User: The target is a bacterial HMA domain-containing protein: MTKKTYKVKGMDCDACAKMIELDLEDQNIKASCNYAKELLEVELTDDKDEEKVKNIVKNGGYELA
The starting binder is a nanobody, numbered sequentially along its chain: QVQLVESGGGLVQPGGSLRLSCAASGSVSSFNMIGWYRQAPGEQRESVASMNSRGRTVYADSVKGRFTISRDNAKNTVALQMNSLKPEDTAVYYCHAWSLILGRRYHYWGQGTQVTVSS

The two are predicted to dock like this:
């Protein structure tokens, strides 16, 4: 299990951050997204899950830094 | 061309209910997110309720348990059922949506509908 932190660009409000958390949790990825800090922290149990995180964030219209 | 038109606002007594509706000129299921914001006089606009394309919902803490967002794909509308209304819910309510098109996010706003909760 590995924790990774990403900077997220494009969040417009706290609802955006909560929705990212929900989308990741639907894929069994524990996540914490902080709108004010523009940070997404995820717990990865499978190396392939990092690509899922990137795809979910991109499909939501946000950018990972 | 996407247009969002709100309806259902009005004057209601504390404890009452209103149902807001947002009609879209395009398909509501094609939005990546659609929902409601509100702005009271002298305050910043705040998110009230949002729904993503898969039907997951997020509510502001101040309305959780009292407001319900729903989508009707056949009528191409999104509704906000507001129950147990309080004077602090008084605001202009805006329908808001965005779509991701070719990697770009496009935002759409309605004109707003006034909700007033007063004795």
């Amino acid at each position: 299990m590995t924790k990774k932190t990403y900077k997220v660009k494009g969040m417009d409000c706290d609802a955006c951050a909560k929705m990212i958390e929900l989308d990741l949790e639907d894929q069994n990825i524990k996540a914490s997204c902080n709108y004010a800090k523009e940070l997404l922290e995820v717990e990865l149990t499978d190396d392939k899950d990092e690509e899922k995180v990137k795809n979910i964030v991109k499909n939501g219209g946000y950018e990972l830094a | 061309q996407v247009q969002l038109v709100e309806s259902g606002g009005g004057l209601v007594q504390p404890g009452g209910s209103l149902r807001l509706s947002c009609a879209a000129s395009g398909s509501v299921s094609s939005f990546n997110m659609i929902g409601w914001y509100r702005q009271a006089p002298g305050e910043q606009r705040e998110s009230v309720a949002s729904m993503n394309s898969r039907g997951r919902t997020v509510y502001a803490d101040s309305v959780k348990g009292r407001f319900t967002i729903s989508r009707d794909n056949a009528k191409n509308t999104v509704a906000l059922q507001m129950n147990s209304l309080k004077p602090e819910d008084t605001a202009v309510y805006y329908c808001h949506a965005w779509s991701l098109i070719l990697g770009r996010r496009y935002h759409y706003w309605g004109q707003g509908t006034q909700v007033t909760v007063s004795s």

Model: All structures and binding effects discussed here are predicted by computation rather than measured in a laboratory.

User: Binder N52 lies against target M19 and hydrogen-bonds to D23, while binder W98 rests on target G60. Could N52L/W98L give a tighter hold than the starting design, our initial reference?

Model: No, the predicted hold is looser. This candidate has no reliable modelled pose. Leucine cannot supply the hydrogen bond or match tryptophan's broad surface, so either mutation could be responsible.

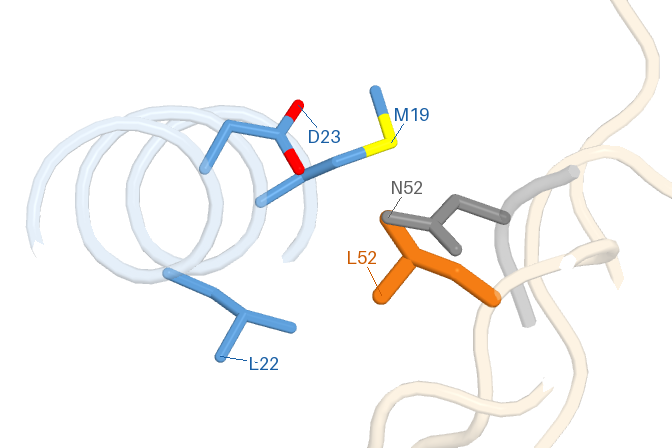
N52L beside target M19, L22 and D23, with the old side chain gray, the new one orange and target residues blue. Throughout, dashed lines are the polar contacts of just the one model drawn; the description keeps to bonds found in a majority of the models.

User: Binder V58, in CDR2, sits against the target's helical A15, K18 and M19. In what direction, if any, would V58E move binding?

Model: Downward, by prediction. Where the glutamate settles is uncertain. Although target K18 offers an opposite charge, this patch probably suits a compact hydrophobic side chain better.

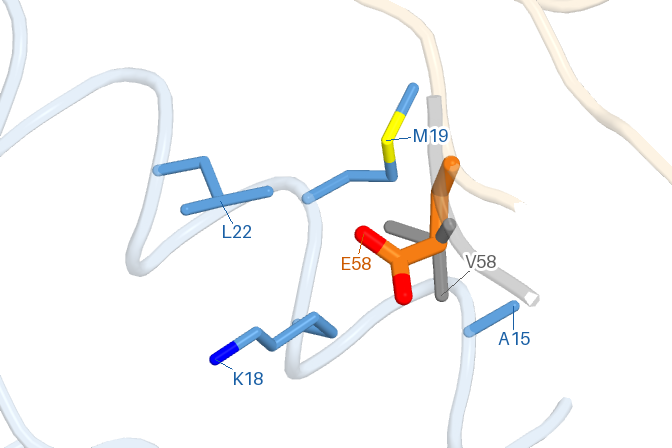
V58E beside target A15, K18, M19 and L22.

User: Binder Y59 grazes target K18, and binder L100 contacts target N59 and G61. Briefly, what does Y59W/L100I do to binding?

Model: It has essentially no predicted effect, so the reference stays. Both mutations conserve side-chain character, which may explain the tolerance, but the candidate's placement is too uncertain to confirm that.

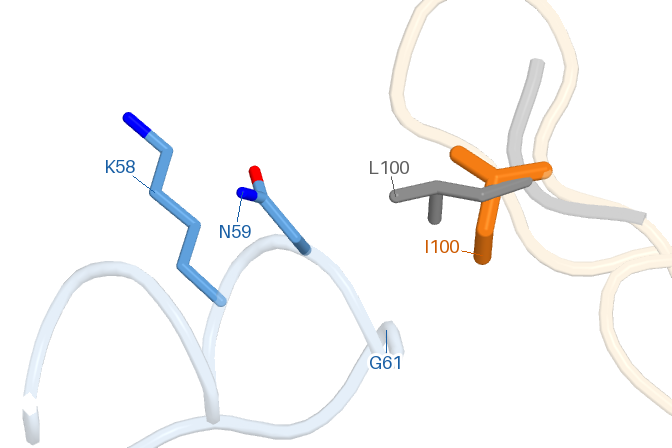
L100I beside target K58, N59 and G61.

User: Binder R54 forms salt bridges with target D23 and D26, and binder L100 touches target N59 and G61. Is R54Q/L100D a stronger or weaker binder than the reference?

Model: Weaker, in the prediction, and no dependable pose emerges. Removing a positive charge beside two acids could hurt, as could putting a carboxylate at a packing position. Their effects cannot be separated here.

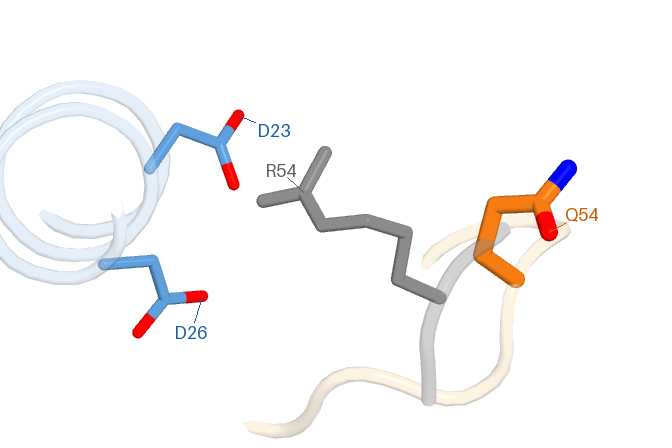
R54Q beside target D23 and D26.

User: Binder S53, in CDR2, has no consistent contact with the target. Does S53H bind more tightly than the reference?

Model: Yes, it is predicted to bind more tightly and becomes the reference. H53 hydrogen-bonds to the backbone of target N59, probably because histidine spans a gap that serine cannot. Elsewhere, binder N32 gains a hydrogen bond to the target's G60 backbone, and binder M33 and W98 pick up target C16 and Y62, respectively. Binder R105 loses its salt bridge to target D12 and its contact with Y62, a cost the gains apparently outweigh.

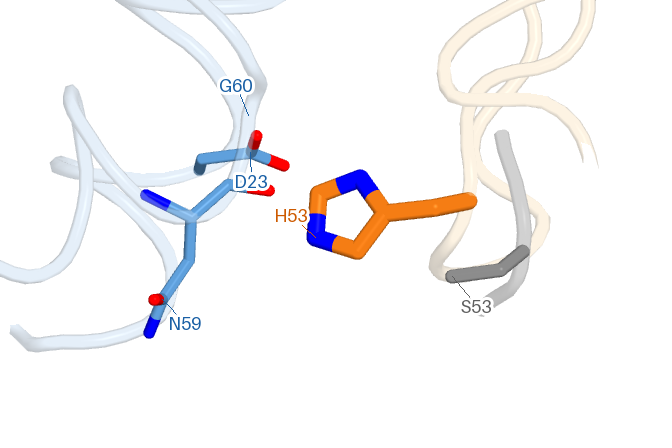
S53H beside target D23, N59 and G60.

User: Binder R54 pairs with target D23 and D26, while binder R105 touches target G10 and hydrogen-bonds to the G61 backbone. Does R54K/R105F retain, exceed or fall short of the reference's binding?

Model: It is predicted to fall far short, with no trustworthy pose. Lysine keeps the charge but may bridge two acids less well than arginine, and phenylalanine offers neither charge nor a side-chain hydrogen bond. Either could contribute.

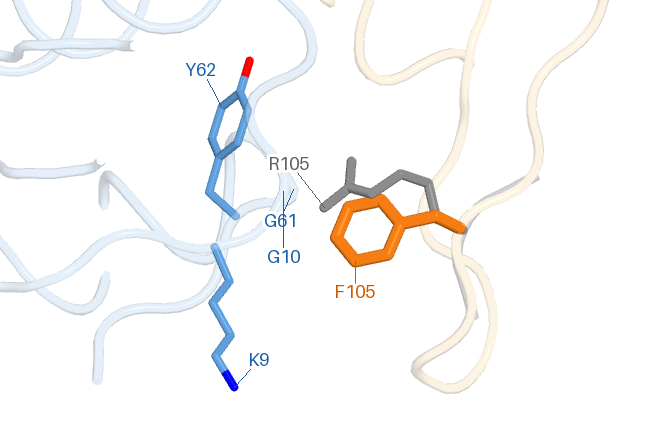
R105F, laid onto the earlier design's pose, beside target K9, G10, G61 and Y62.

User: Binder R56, in CDR2, leans on target L22 and forms a salt bridge with D26. Could R56N give a tighter hold?

Model: Yes, the predicted hold is tighter, and R56N joins S53H in the reference. N56 keeps the L22 contact and hydrogen-bonds to both target D23 and D26. Binder H53 and R54 add packing against target N59 and D23, respectively, and binder R105 regains its salt bridge to target D12. A short amide seems to fit this stretch of helix better than a long, charged side chain.

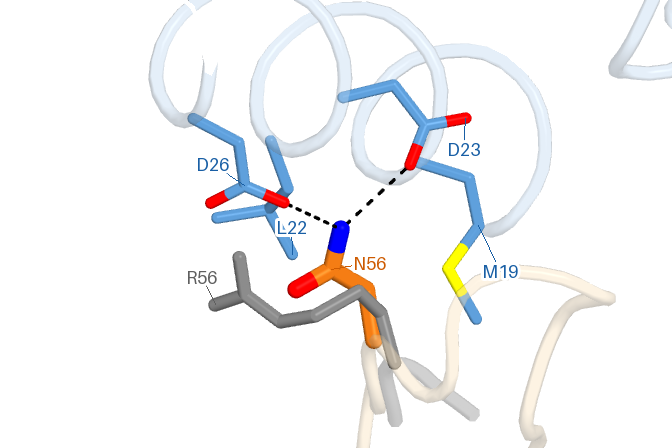
R56N beside target M19, L22, D23 and D26.

User: In CDR3, binder L100 touches target G61. Binder R105 lies against target G10, hydrogen-bonds to the G10 and G61 backbones and pairs with D12. Which way, if any, would L100V/R105K move binding?

Model: Upward, by prediction, so both mutations enter the reference. V100 still touches G61, and K105 keeps the G10 hydrogen bond and D12 salt bridge while giving up arginine's other contacts. Smaller side chains may sit more easily against these target loops, but the contacts do not explain the gain, and neither mutation can be credited alone.

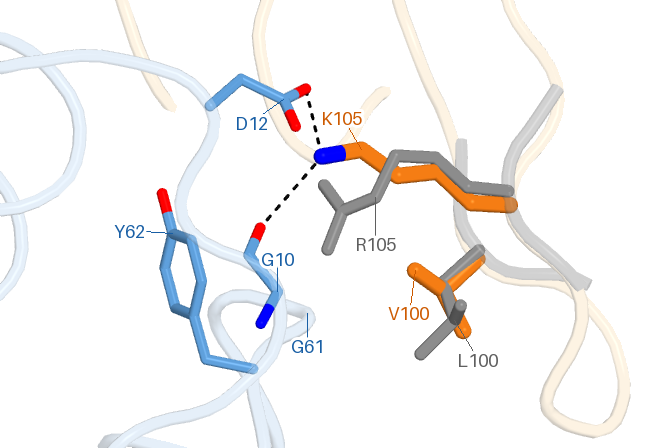
L100V/R105K beside target G10, D12, G61 and Y62.

User: Binder L102, also in CDR3, makes no lasting target contact. In brief, how does L102R affect binding?

Model: No effect is predicted, and the reference is kept. Arginine finds no regular partner either, suggesting that this position lies outside the interface.

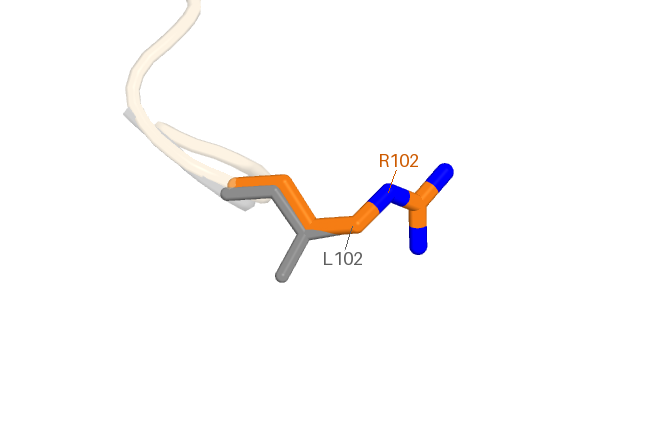
L102R, with no target residue near enough to be drawn.

User: Binder V58 still nestles against target A15, K18 and M19. Is V58L stronger or weaker than the reference?

Model: It is a weaker predicted binder. Leucine keeps those contacts and also reaches target L22, but binder M33 loses target C16. The extra bulk may nudge the helix away from neighboring binder residues, so touching more residues need not mean fitting better.

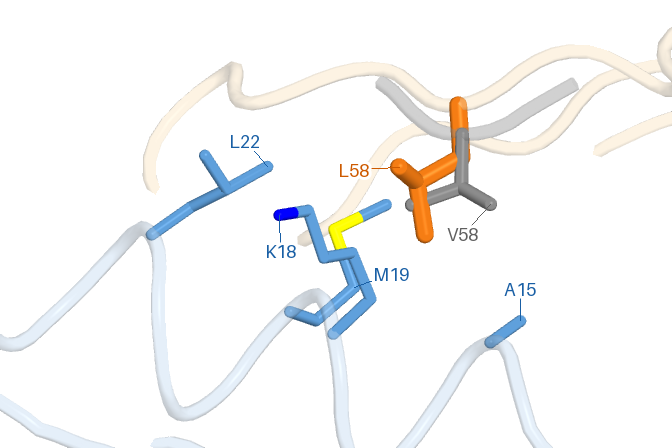
V58L beside target A15, K18, M19 and L22.

User: Binder N52 contacts target M19 and hydrogen-bonds to D23. Does N52R bind more tightly than the reference?

Model: No, far less tightly according to the prediction, which cannot place the binder with confidence. Arginine could in principle pair with D23, but it is probably too long for the space asparagine occupies.

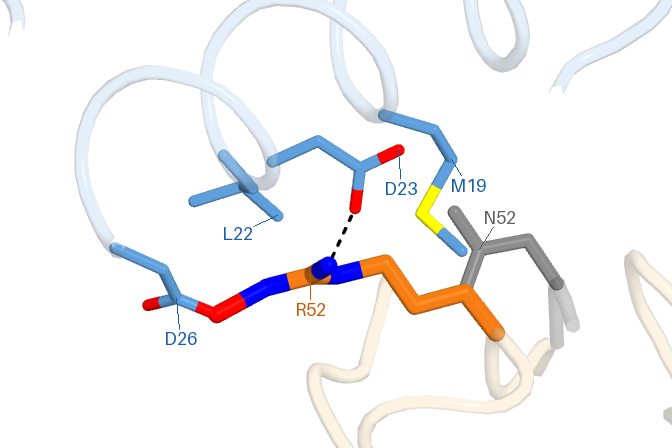
N52R beside target M19, L22, D23 and D26.

User: Neither S99 nor L102 in the binder's CDR3 consistently touches the target. Determine whether S99E/L102R retains, exceeds or falls short of the reference's binding.

Model: It retains the predicted binding and is not carried forward. Neither new side chain engages the target steadily, so both charges probably remain in solvent.

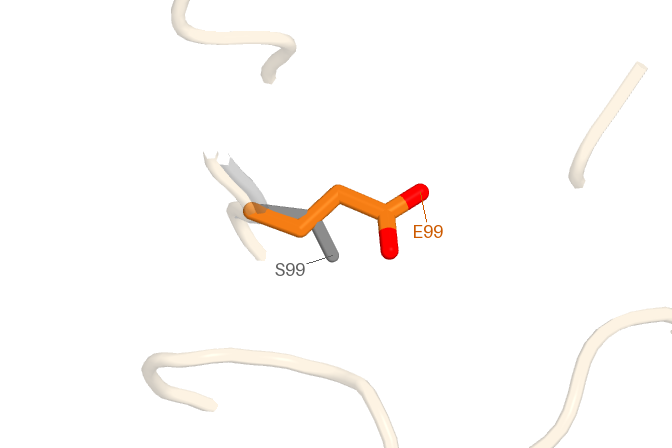
S99E, with no target residue close enough to show.

User: Could N52G, which removes the binder side chain touching target M19 and D23, give a tighter hold?

Model: No, the modelled hold is looser. Glycine only brushes M19, and the hydrogen bond to D23 disappears. Losing both the packing and the polar partner is the likely cause.

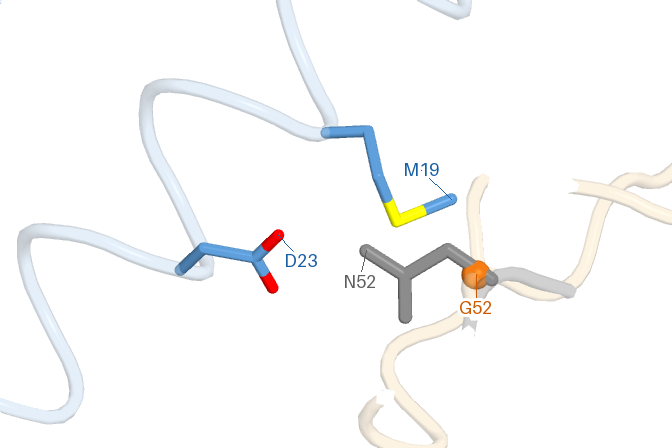
N52G beside target M19 and D23.

User: Binder N56 touches target L22 and hydrogen-bonds to D23 and D26. In what direction, if any, would N56F move binding?

Model: Predicted binding moves downward. Phenylalanine lies against the same residues but makes no hydrogen bonds. It likely shields the two carboxylates from water without offering a polar partner in return.

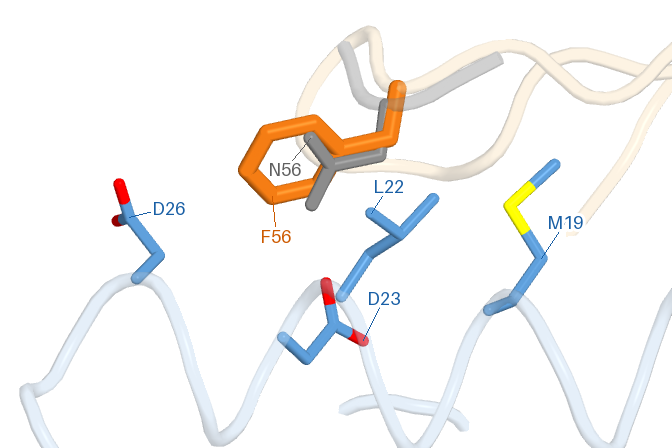
N56F beside target M19, L22, D23 and D26.

User: Binder N32, in CDR1, hydrogen-bonds to the backbones of target N59 and G60 and rests on G60. Binder W98 covers target G61 and Y62. Briefly, what does N32D/W98D do to binding?

Model: It severely impairs predicted binding. D32 merely grazes target N59, and D98 has no stable contact. Binder H53 loses target N59 and binder M33 loses target C16, although binder K105 gains hydrogen bonds to target Y62 and the G60 backbone. Aspartate can neither donate asparagine's hydrogen bonds nor replace tryptophan's ring, so both mutations may contribute.

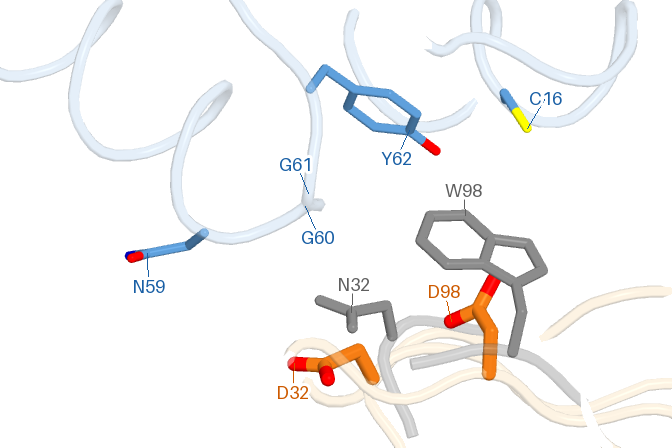
N32D/W98D beside target C16, N59, G60, G61 and Y62.

User: N52D puts an acid of similar shape where binder N52 meets target M19 and D23. Is this candidate stronger or weaker than the reference?

Model: Much weaker, as predicted binding goes, and its pose is unresolved. Because the size hardly changes, the likely problem is swapping a hydrogen-bond donor for a negative charge next to D23.

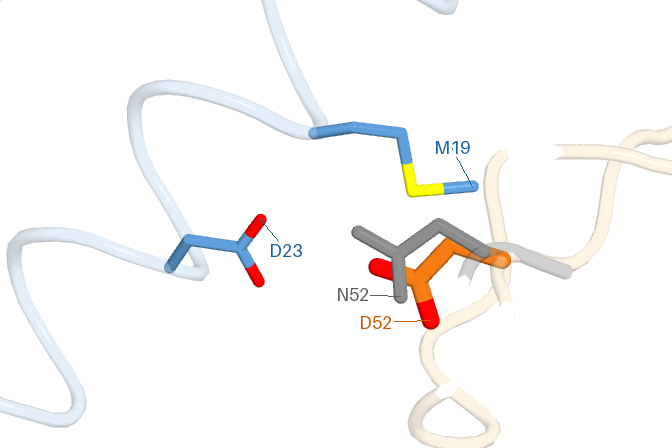
N52D beside target M19 and D23.

User: Binder W98 lies across target G61 and Y62. With W98L alone, does the binder hold on more tightly than the reference?

Model: No, it is expected to bind far less tightly. Leucine only skims target G60. Binder N32 loses its hydrogen bond and packing with G60, and binder M33 loses target C16, while binder K105 adds a contact with target G61. The large ring appears both to cover the target loop and to keep CDR1 seated.

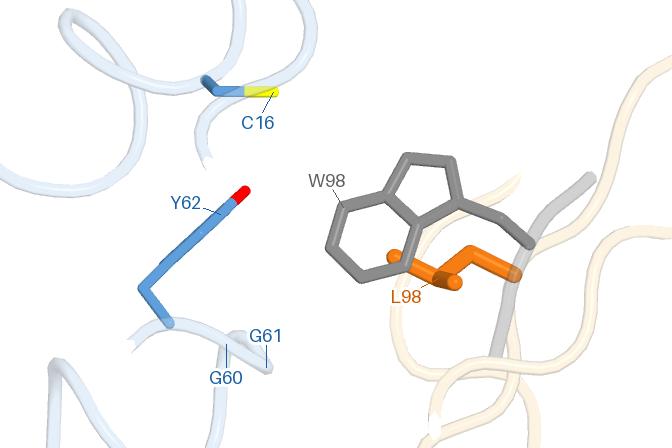
W98L beside target C16, G60, G61 and Y62.

User: Binder N32 sits on target G60 and hydrogen-bonds to the N59 and G60 backbones. Does N32H retain, exceed or fall short of the reference's binding?

Model: It is predicted to retain it, and N32 stays in the reference. Histidine loses the hydrogen bonds but settles against target G60 and G61, so ring packing may compensate.

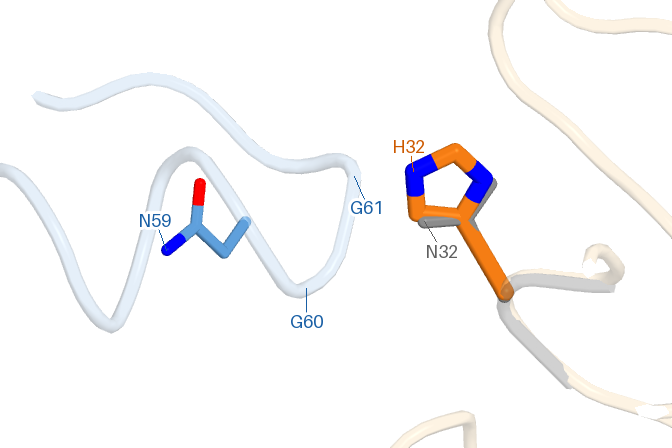
N32H beside target N59, G60 and G61.

User: Binder T57, in CDR2, has only glancing contact with target M19 and L22. Could T57I give a tighter hold?

Model: No, the predicted hold stays similar, and the reference is unchanged. Isoleucine remains at the fringe of both residues, though binder H53 gains a contact with target G60. The position seems too peripheral for added hydrophobicity to matter.

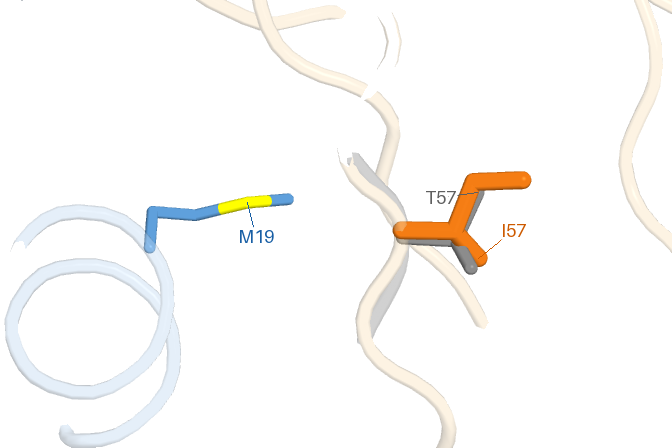
T57I beside target M19.

User: Which design is best overall?

Model: The one carrying S53H/R56N/L100V/R105K: QVQLVESGGGLVQPGGSLRLSCAASGSVSSFNMIGWYRQAPGEQRESVASMNHRGNTVYADSVKGRFTISRDNAKNTVALQMNSLKPEDTAVYYCHAWSVILGRKYHYWGQGTQVTVSS
It is predicted to bind far better than the starting nanobody, and its interface is modelled with confidence.

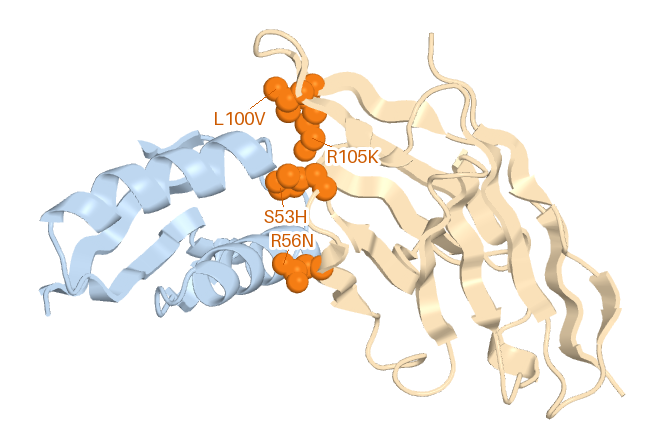
The final complex, with the target pale blue, the binder pale orange and side chains that differ from the start as orange spheres.

User: What does this target want from a binder?

Model: Along the target helix, the predictions favor hydrogen-bond donors of the right size facing D23 and D26. Binder N52 and N56 supply short amides while packing against target M19 and L22, and binder R54 supplies salt bridges, although no mutation tests it alone. At the neighboring patch of target A15, C16, K18 and M19, binder M33 and a compact V58 provide hydrophobic packing.

Around target N59 to Y62, the predictions favor side chains that engage exposed backbone: histidine at binder position 53, asparagine or histidine at 32, and especially the broad ring of W98. Binder V100 and K105 are favored as a pair, with valine against target G61 and lysine reaching target G10 and D12.

They argue against an acid, arginine or glycine at binder position 52, phenylalanine or arginine at 56, glutamate or extra bulk at 58, and a smaller, nonaromatic residue at 98. An acidic target patch does not reward every positive charge, and the mutations tried at peripheral binder positions 57, 59, 99 and 102 bring no predicted gain.